User: Here are the two sequences.

Target, a deoxypyrimidine-specific 5' nucleotidase type C protein (NT5C) from Oxalobacteraceae: MKPLIFLDFDDVIAIHPDYTSGVVLAALRSGKPHLATELWANVFHQELRANLERLHDEFEPSYVISSTWSTYLSRDEIQEVLIRGGLGFVAASLHSNWRSATEVGSYRVTDIAAWLRTNGATRPFTYVILDDLSSGRTLVDSVLEPYTVFCDEWVGFTEVQLERAVAILRAQRTT

Starting nanobody, numbered sequentially rather than by an antibody scheme: DVQLVESGGGLVQPGGSLRLSCAASESIRGIRDLAWYRQGPGEQRELVAVIGIRGLAAYADSVKGRFTISRDNAKNMVYLLMSNLRPEDTAVYYCNRFIRGPWGQGTQVTVSS

In silico complex, binder last:
């Protein structure tokens, strides 16, 4: 069975101070998103994308978007953003239930737990959550914390965080 | 949370200019996206312009080249400089954090001869 990655965007792969979710939405609504070449080159940080790709190459996971971006972008828009931003491998591997975050202001722990309850009934059950301490605060001291990699604000999914994600996924494979 | 209050709207002739202001109750230094929206009569609210922390801006096609968004982090202000105004720019204009509510009262801009 393919492992799951619950993927946050802000402060995980999207750390640019100016190329942000608001600029993404403006480009999508412009009717000419292809012209926003500097946005797509910069919205997802190159080194963080490379680390996520290394995780992808080892585990061949399915992705569930666990980001506020999914509360105002459709599945097709999320796939477009991922492809344009150099994360086509994520777009190609989205789970059929592609998002956990559907409402602005909901708690991350609640959204992910509900997703797992509805969709996860298999044994063995393998997943990792990639989030930061702001949006992921409710994961701290929760039953989901052992499966969570917390990225630092403005820093994101570094090699240290990649190693933690690898360890979390490998530990689940042996059971 | 930060409160944002719009001002500077008014009646202006086509081709004219107007500067809208948005005063924040607290520091905006850490706010990644600040934006102007507008809502015309019988229309849905639409994004007009957005600006990041270091001043990179993006615009709706309908206003690109005519409107300029700016932010003054020291004064906790966001501005929208509108030039070459057209009747279709008539709307209530709102300033907000991107993806946050609630909406303020807005400021009315009316472009008519």
């Amino acid at each position: 069975m393919k492992p799951l990655i619950f993927l946050d965007f802000d402060d995980v792969i999207a750390i640019h101070p100016d190329y942000t979710s608001g600029v993404v939405l403006a480009a999508l609504r412009s009717g000419k998103p292809h012209l926003a070449t500097e946005l797509w080159a910069n919205v997802f940080h190159q080194e963080l994308r490379a680390n996520l790709e290394r995780l992808h190459d080892e585990f061949e996971p399915s992705y569930v978007i666990s980001s506020t971006w999914s509360t105002y972008l459709s599945r097709d828009e999320i796939q477009e953003v991922l492809i344009r931003g150099g994360l086509g491998f994520v777009a190609a591997s989205l789970h059929s239930n592609w998002r956990s975050a559907t409402e602005v202001g909901s708690y991350r722990v609640t959204d992910i737990a509900a997703w797992l309850r509805t969709n996860g009934a298999t044994r063995p059950f393998t997943y990792v959550i990639l989030d930061d301490l702001s949006s992921g605060r409710t994961l701290v001291d929760s039953v989901l914390e052992p499966y969570t990699v917390f990225c630092d604000e403005w820093v994101g999914f570094t090699e240290v965080q990649l190693e933690r994600a690898v360890a979390i996924l490998r530990a689940q494979r042996t059971t | 949370d930060v409160q944002l209050v719009e001002s500077g709207g008014g009646l202006v002739q086509p081709g004219g200019s107007l500067r809208l202001s948005c005063a924040a109750s607290e520091s905006i230094r850490g706010i990644r996206d600040l934006a102007w929206y507008r809502q015309g009569p019988g229309e849905q609210r639409e994004l007009v312009a957005v600006i990041g922390i270091r001043g990179l801006a993006a615009y709706a096609d309908s206003v690109k080249g005519r409107f300029t968004i700016s932010r003054d982090n020291a004064k906790n202000m966001v501005y929208l400089l509108m030039s070459n105004l057209r009747p279709e720019d008539t709307a209530v204009y709102y300033c907000n954090r991107f993806i946050r509510g609630p909406w303020g009262q807005g400021t009315q801009v009316t472009v008519s001869s």

Where do they meet?

Model: Every structure and binding effect described here is a computed prediction, not a measurement. The site centres on a target loop running from Pro17 to Thr20 and the helix that follows, with Asp11, Tyr72 and Trp154 nearby.

In the nanobody's CDR1, Arg32 forms a salt bridge with the target's Asp11, and Asp33 hydrogen-bonds to the target's Thr20 and Gly22 backbone. CDR2 lies along the target loop and helix, while Phe98 and Ile99 of CDR3 meet the target's Tyr72. Each variant is compared with the parent, meaning the best design so far.

User: What does the swap G52A in CDR2 do?

Model: Predicted binding is much stronger, and this variant becomes the parent. Gly52 only grazes the target's Pro17 and Asp18, whereas alanine rests against Asp18. The binder's Ile53 and Arg54 lose backbone hydrogen bonds to Asp18 but make new contacts with Pro17, and its Asp33 gains a hydrogen bond to the target's Ser21. The added methyl probably fills a small gap and steadies CDR2.

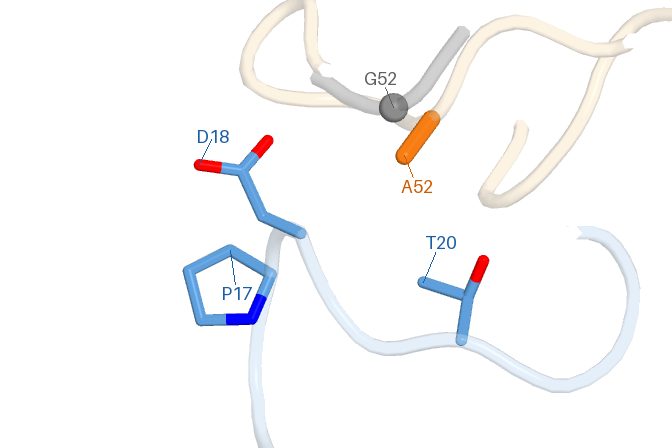
G52A beside the target's Pro17, Asp18 and Thr20, with the old side chain gray, the new one orange and target residues blue. These views use one predicted model apiece and draw its polar contacts as dashes; the text counts only contacts that most of the models share.

User: What about L56N, further along CDR2?

Model: It is predicted to be neutral, so the parent keeps leucine. Leu56 lies against the target's Asp18, Tyr19 and Val23. Asparagine gives up Tyr19 and Val23 but adds a side-chain hydrogen bond to the Asp18 backbone, and the binder's Ala52 reaches the target's Thr20. The gains plausibly offset the lost hydrophobic contact.

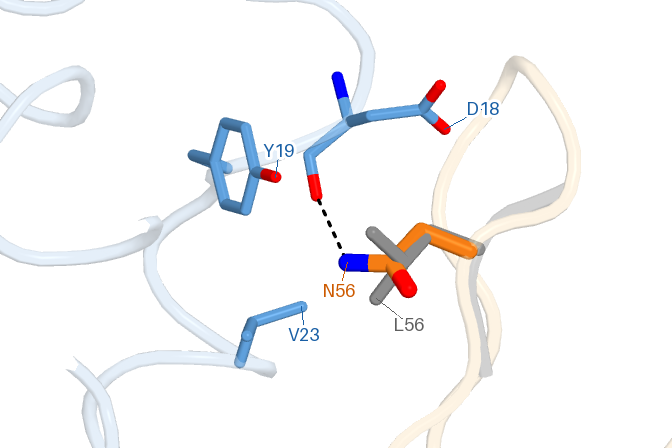
L56N with the target's Asp18, Tyr19 and Val23.

User: And I99V in CDR3?

Model: This swap is predicted to be tolerated, without a gain, and the parent stays. Valine touches the target's Tyr72 just as isoleucine does, and the binder's Ala58 picks up the target's Val23. Isoleucine's extra carbon appears dispensable.

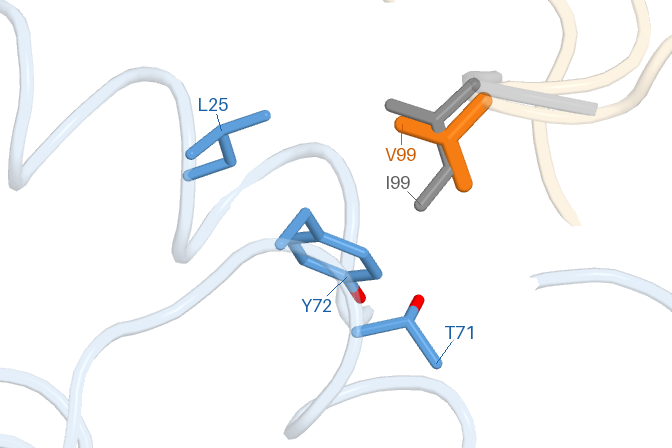
I99V near the target's Leu25, Thr71 and Tyr72.

User: How does I99H compare?

Model: It underperforms the parent in silico. Histidine keeps the contact with the target's Tyr72 and adds a hydrogen bond to its Ser21. A polar ring may suit this spot less well than a compact hydrocarbon, and a new hydrogen bond need not repay the cost of shedding water.

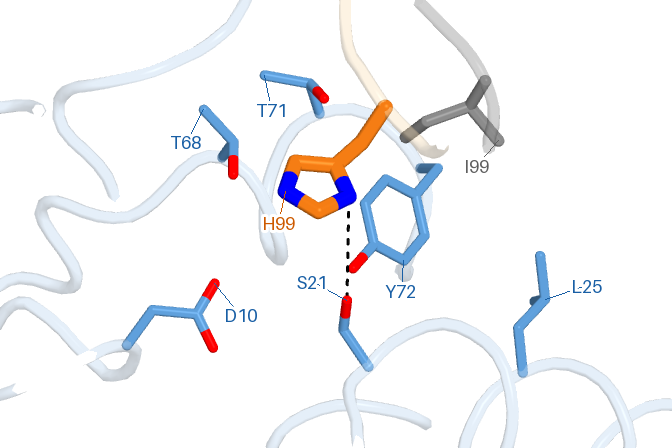
I99H among the target's Ser21, Leu25, Thr68 and Tyr72.

User: And I99L?

Model: The predicted effect is negative, so Ile99 remains. Leucine also meets the target's Tyr72, but the binder's Arg54 loses its backbone hydrogen bond to the target's Pro17. Since leucine and isoleucine are isomers, shape is the likely issue. Isoleucine and valine both branch at the beta carbon, next to the backbone, while leucine and histidine do not.

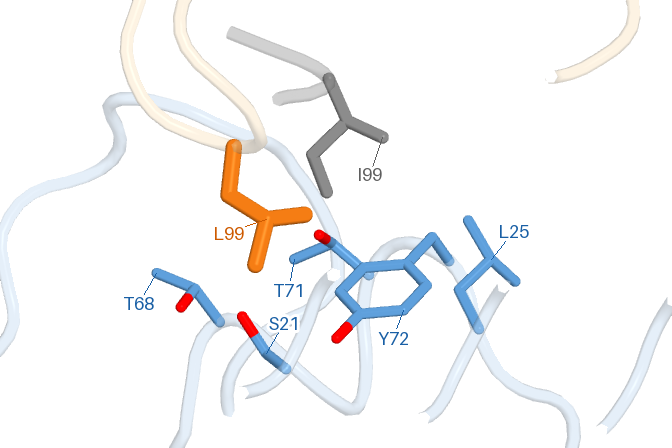
I99L near the target's Leu25, Thr71 and Tyr72.

User: What happens with L56M?

Model: This variant outperforms the parent in silico and replaces it. Methionine keeps leucine's contacts with the target's Asp18 and Tyr19, including the backbone hydrogen bond to Asp18, but leaves Val23. The binder's Ala58 now touches that valine, and its Ala52 reaches the target's Thr20. A flexible, unbranched side chain may let its neighbours settle closer.

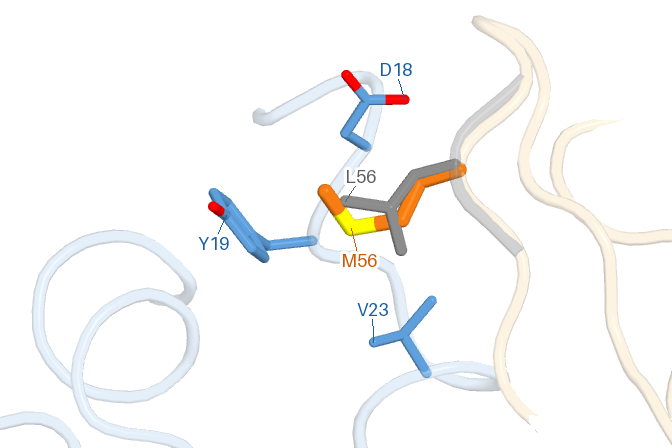
L56M with the target's Asp18, Tyr19 and Val23.

User: How does V50I, at the start of CDR2, fare?

Model: It is predicted to be strongly deleterious. Both side chains sit against the target's Gly22, but with isoleucine the binder's Leu47 and Ala58 lose the target's Ala26 and Val23, and its Arg32 trades the target's Thr20 for Asp10. Glycine lets a partner come very close to a helix, so even one extra carbon could wedge the surfaces apart.

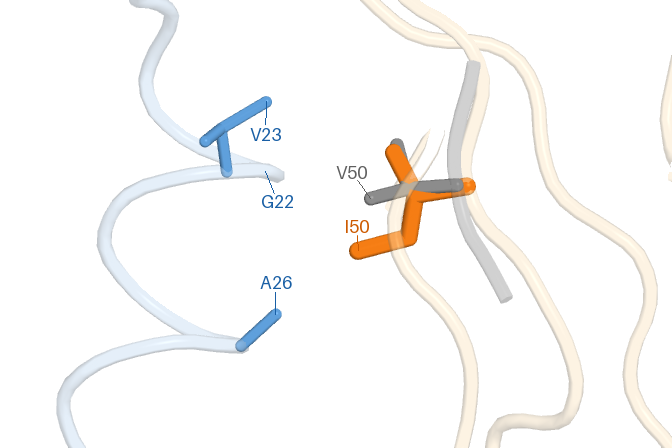
V50I facing the target's Gly22, Val23 and Ala26.

User: What about R32G in CDR1?

Model: Predicted binding is much weaker, and the variant cannot be placed reliably on the target. In the parent, Arg32 pairs with the target's Asp11 and leans on its Thr20 and Trp154. Glycine can supply neither the charge nor the reach, and may also loosen CDR1, so the arginine looks like an anchor.

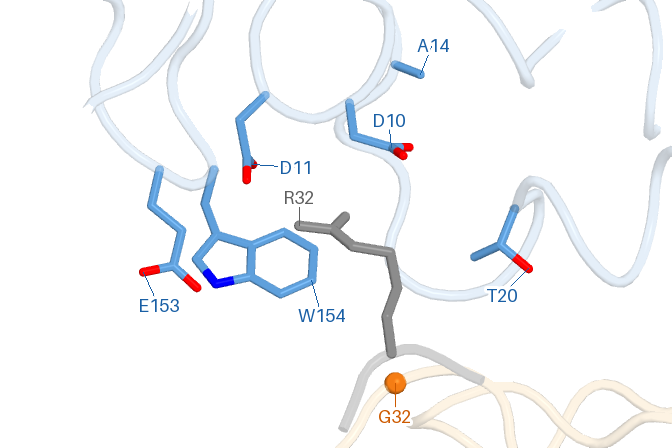
R32G with the target's Asp11, Thr20 and Trp154.

User: And R54Y in CDR2?

Model: The variant underperforms by a wide margin in silico. Tyrosine still touches the target's Pro17, but the backbone hydrogen bond that Arg54 makes there shifts to Asp18. Farther off, the binder's Leu47, Ala58 and Asp61 lose the target's Ala26, Val23 and Ser30. The bulky ring may tilt the nanobody off the helix, and losing a positive charge near Asp18 could add to the cost.

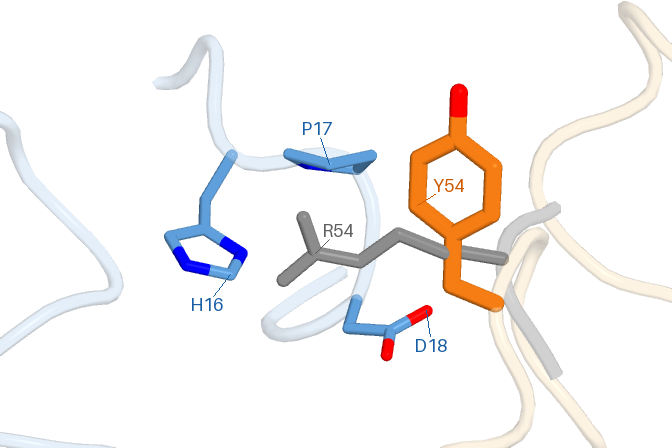
R54Y beside the target's His16, Pro17 and Asp18.

User: What does V50N do?

Model: Its predicted effect is strongly negative. Asparagine touches the target's Gly22 as valine does, but the binder's Met56 loses its backbone hydrogen bond to the target's Asp18, and the binder's Asp61 loses a hydrogen bond to the backbone of the target's Gly31. The amide gains no polar partner on the target, so burying it is probably costly.

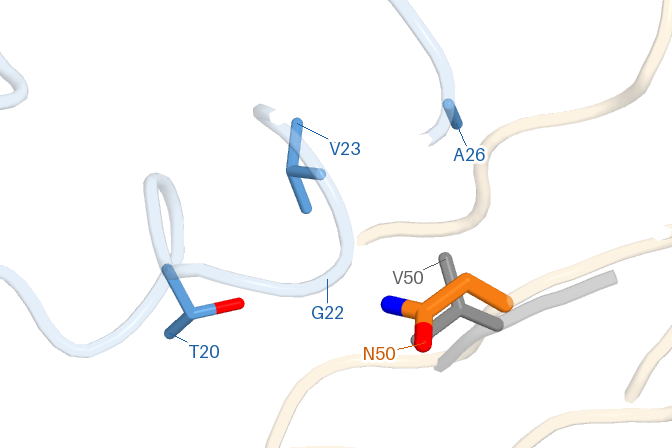
V50N near the target's Thr20, Gly22, Val23 and Ala26.

User: How about G55S in CDR2?

Model: That swap is predicted to be damaging. Glycine and serine both only brush the target's Asp18, and the binder's Asp61 loses its bond to the target's Gly31. The local contacts do not explain the result, though this turn may need a backbone shape that glycine adopts more easily.

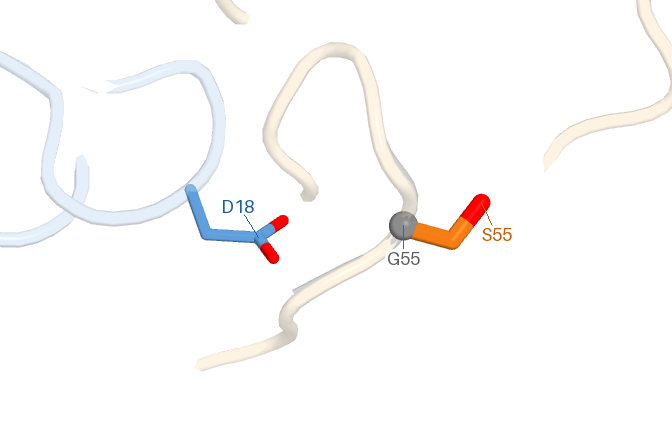
G55S next to the target's Asp18.

User: What is the effect of M56K?

Model: Predicted binding is weaker. Lysine keeps methionine's contacts with the target's Asp18 and Tyr19, yet forms no salt bridge with the aspartate. The binder's Ala52 and Asp61 lose the target's Thr20 and Gly31. Lysine is also long and flexible, so its unpaired charge is a likely liability.

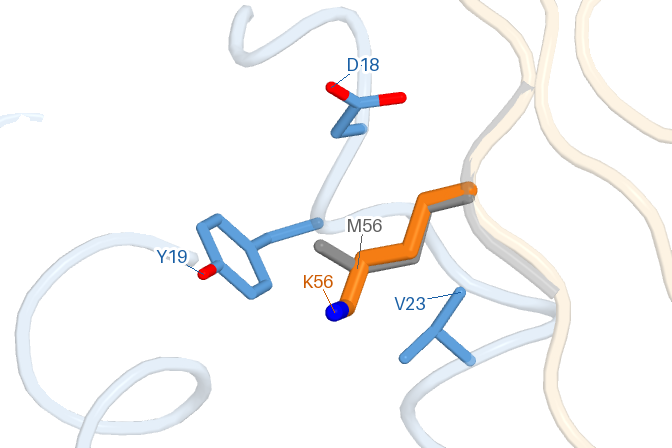
M56K with the target's Asp18, Tyr19 and Val23.

User: And M56I?

Model: It is predicted to be highly deleterious, and Met56 stays. Isoleucine still touches the target's Asp18 and Tyr19, but the backbone hydrogen bond to Asp18 passes to the binder's Arg54 and Gly55. The binder's Ala52, Ala58 and Asp61 lose the target's Thr20, Val23 and Gly31. Beta branching, absent from every other residue tried here, may distort CDR2.

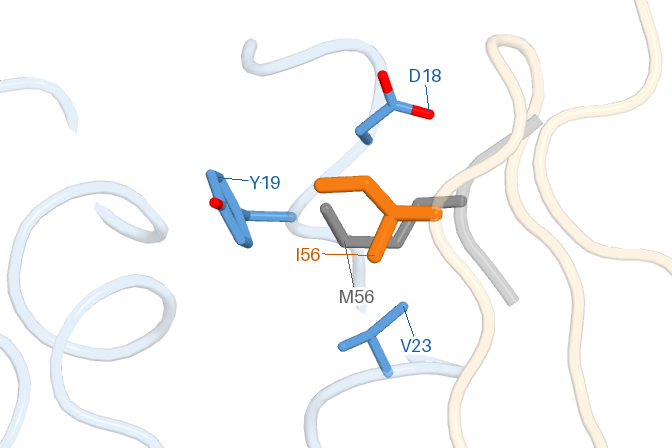
M56I with the target's Asp18, Tyr19 and Val23.

User: What about V50A?

Model: This variant underperforms in silico, though less severely than V50I or V50N. Alanine still reaches the target's Gly22, but the binder's Met56 and Asp61 lose their hydrogen bonds to the target's Asp18 and Gly31. It probably underfills a space that valine fits closely, so valine is retained.

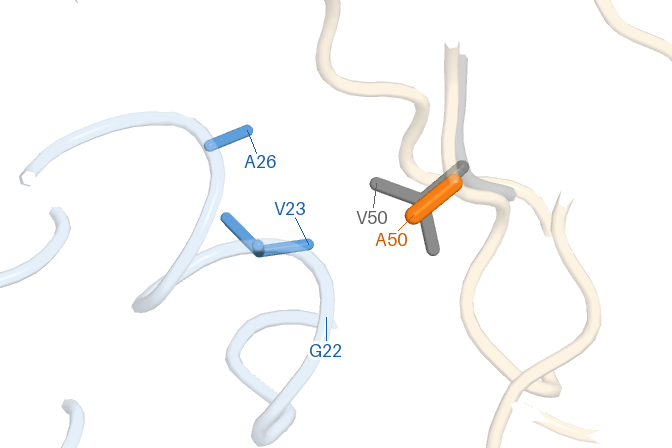
V50A facing the target's Gly22, Val23 and Ala26.

User: How does D33R in CDR1 turn out?

Model: The predicted effect is sharply negative, and no dependable bound arrangement emerges. The parent's Asp33 hydrogen-bonds to the target's Thr20, Ser21 and Gly22 backbone at the start of the helix. A helix's amino end exposes backbone NH groups that welcome a carboxylate. Arginine is presumably both too long and oppositely charged for that role.

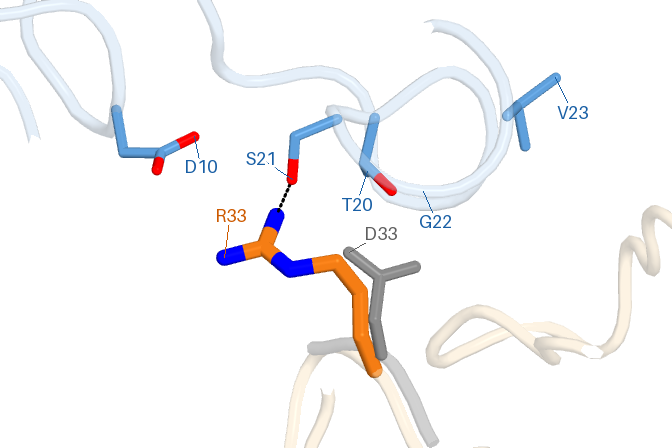
D33R by the target's Thr20, Ser21 and Gly22.

User: And D33L?

Model: Again, predicted binding is far weaker. Leucine touches the target's Thr20 and Gly22 but makes none of aspartate's hydrogen bonds. The binder's Leu47 and Ala52 lose the target's Ala26 and Thr20, and a new salt bridge from the binder's Arg32 to the target's Glu153 does not compensate. Leucine roughly resembles aspartate in shape, which suggests that the carboxylate itself matters.

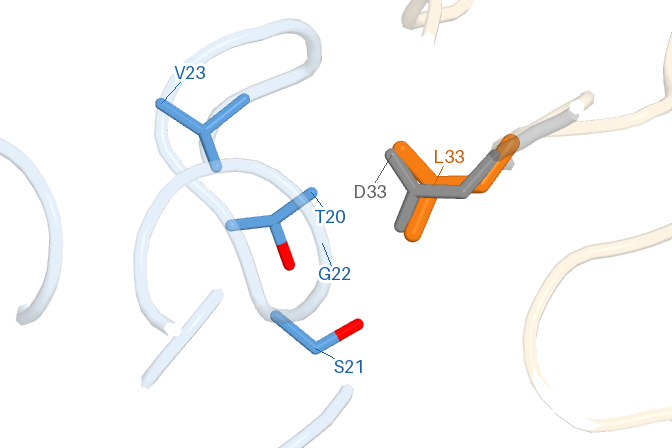
D33L by the target's Thr20, Ser21, Gly22 and Val23.

User: What does F98M in CDR3 do?

Model: It is predicted to be beneficial, making this the new parent. Methionine keeps phenylalanine's contacts with the target's Gly22, Leu25 and Tyr72, but not Ser21. The binder's Arg32 and Asp33 gain contact with the target's Asp10 and Gly22. Its Met56 loses the backbone hydrogen bond to the target's Asp18, so that bond seems expendable. A pliable side chain may fit this hydrophobic patch better than a rigid ring.

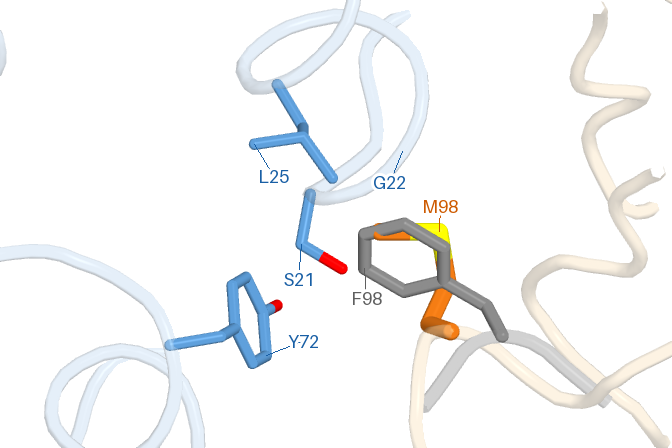
F98M among the target's Ser21, Gly22, Leu25 and Tyr72.

User: And A52D in CDR2?

Model: The swap is predicted to be severely damaging, with no trustworthy placement on the target, so the parent stands. Ala52 nestles against the target's Asp18 and Thr20. Aspartate would likely crowd that small space and bring a negative charge close to that of Asp18.

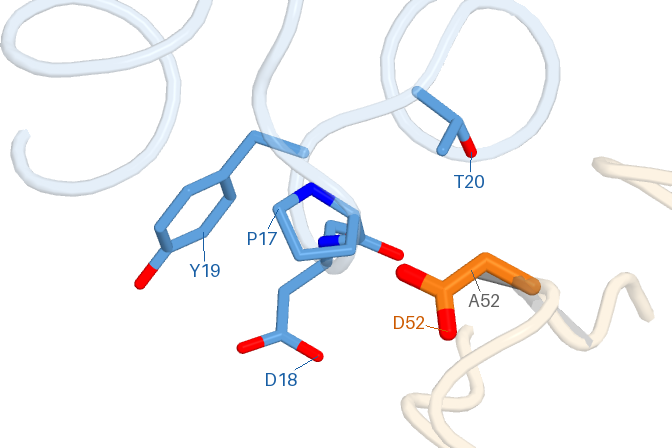
A52D laid onto the parent's pose, beside the target's Pro17, Asp18, Tyr19 and Thr20.

User: Which design comes out best overall?

Model: The one carrying G52A+L56M+F98M. Its predicted binding is much stronger than that of the starting nanobody, and its interface is modelled with confidence.

Its sequence is: DVQLVESGGGLVQPGGSLRLSCAASESIRGIRDLAWYRQGPGEQRELVAVIAIRGMAAYADSVKGRFTISRDNAKNMVYLLMSNLRPEDTAVYYCNRMIRGPWGQGTQVTVSS

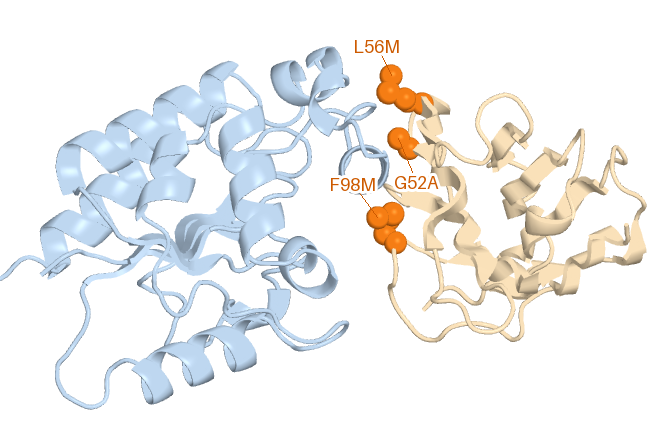
The whole final complex, with the target pale blue, the binder pale orange and the side chains changed from the start as orange spheres.

User: So what does this target want from a binder?

Model: The predictions favor charged anchors surrounded by closely fitted nonpolar side chains. In CDR1, they favor Arg32 reaching the target's Asp11 and Trp154, and Asp33 bonding to the start of the target's helix.

In CDR2, they favor valine at 50 over the target's Gly22, alanine at 52 against its Asp18 and Thr20, and methionine at 56 along its Asp18 and Tyr19. Arg54, which pairs with the target's Asp18 in the final model, and Gly55 are best kept. In CDR3, the target's Leu25 and Tyr72 patch suits methionine at 98, with isoleucine or valine at 99 against the tyrosine.

They disfavor removing either CDR1 anchor, changing the size or polarity of Val50, or placing an acid at 52, tyrosine at 54, lysine or isoleucine at 56, or histidine or leucine at 99. Across these models, size and shape seem to count for more than simply adding a hydrogen bond.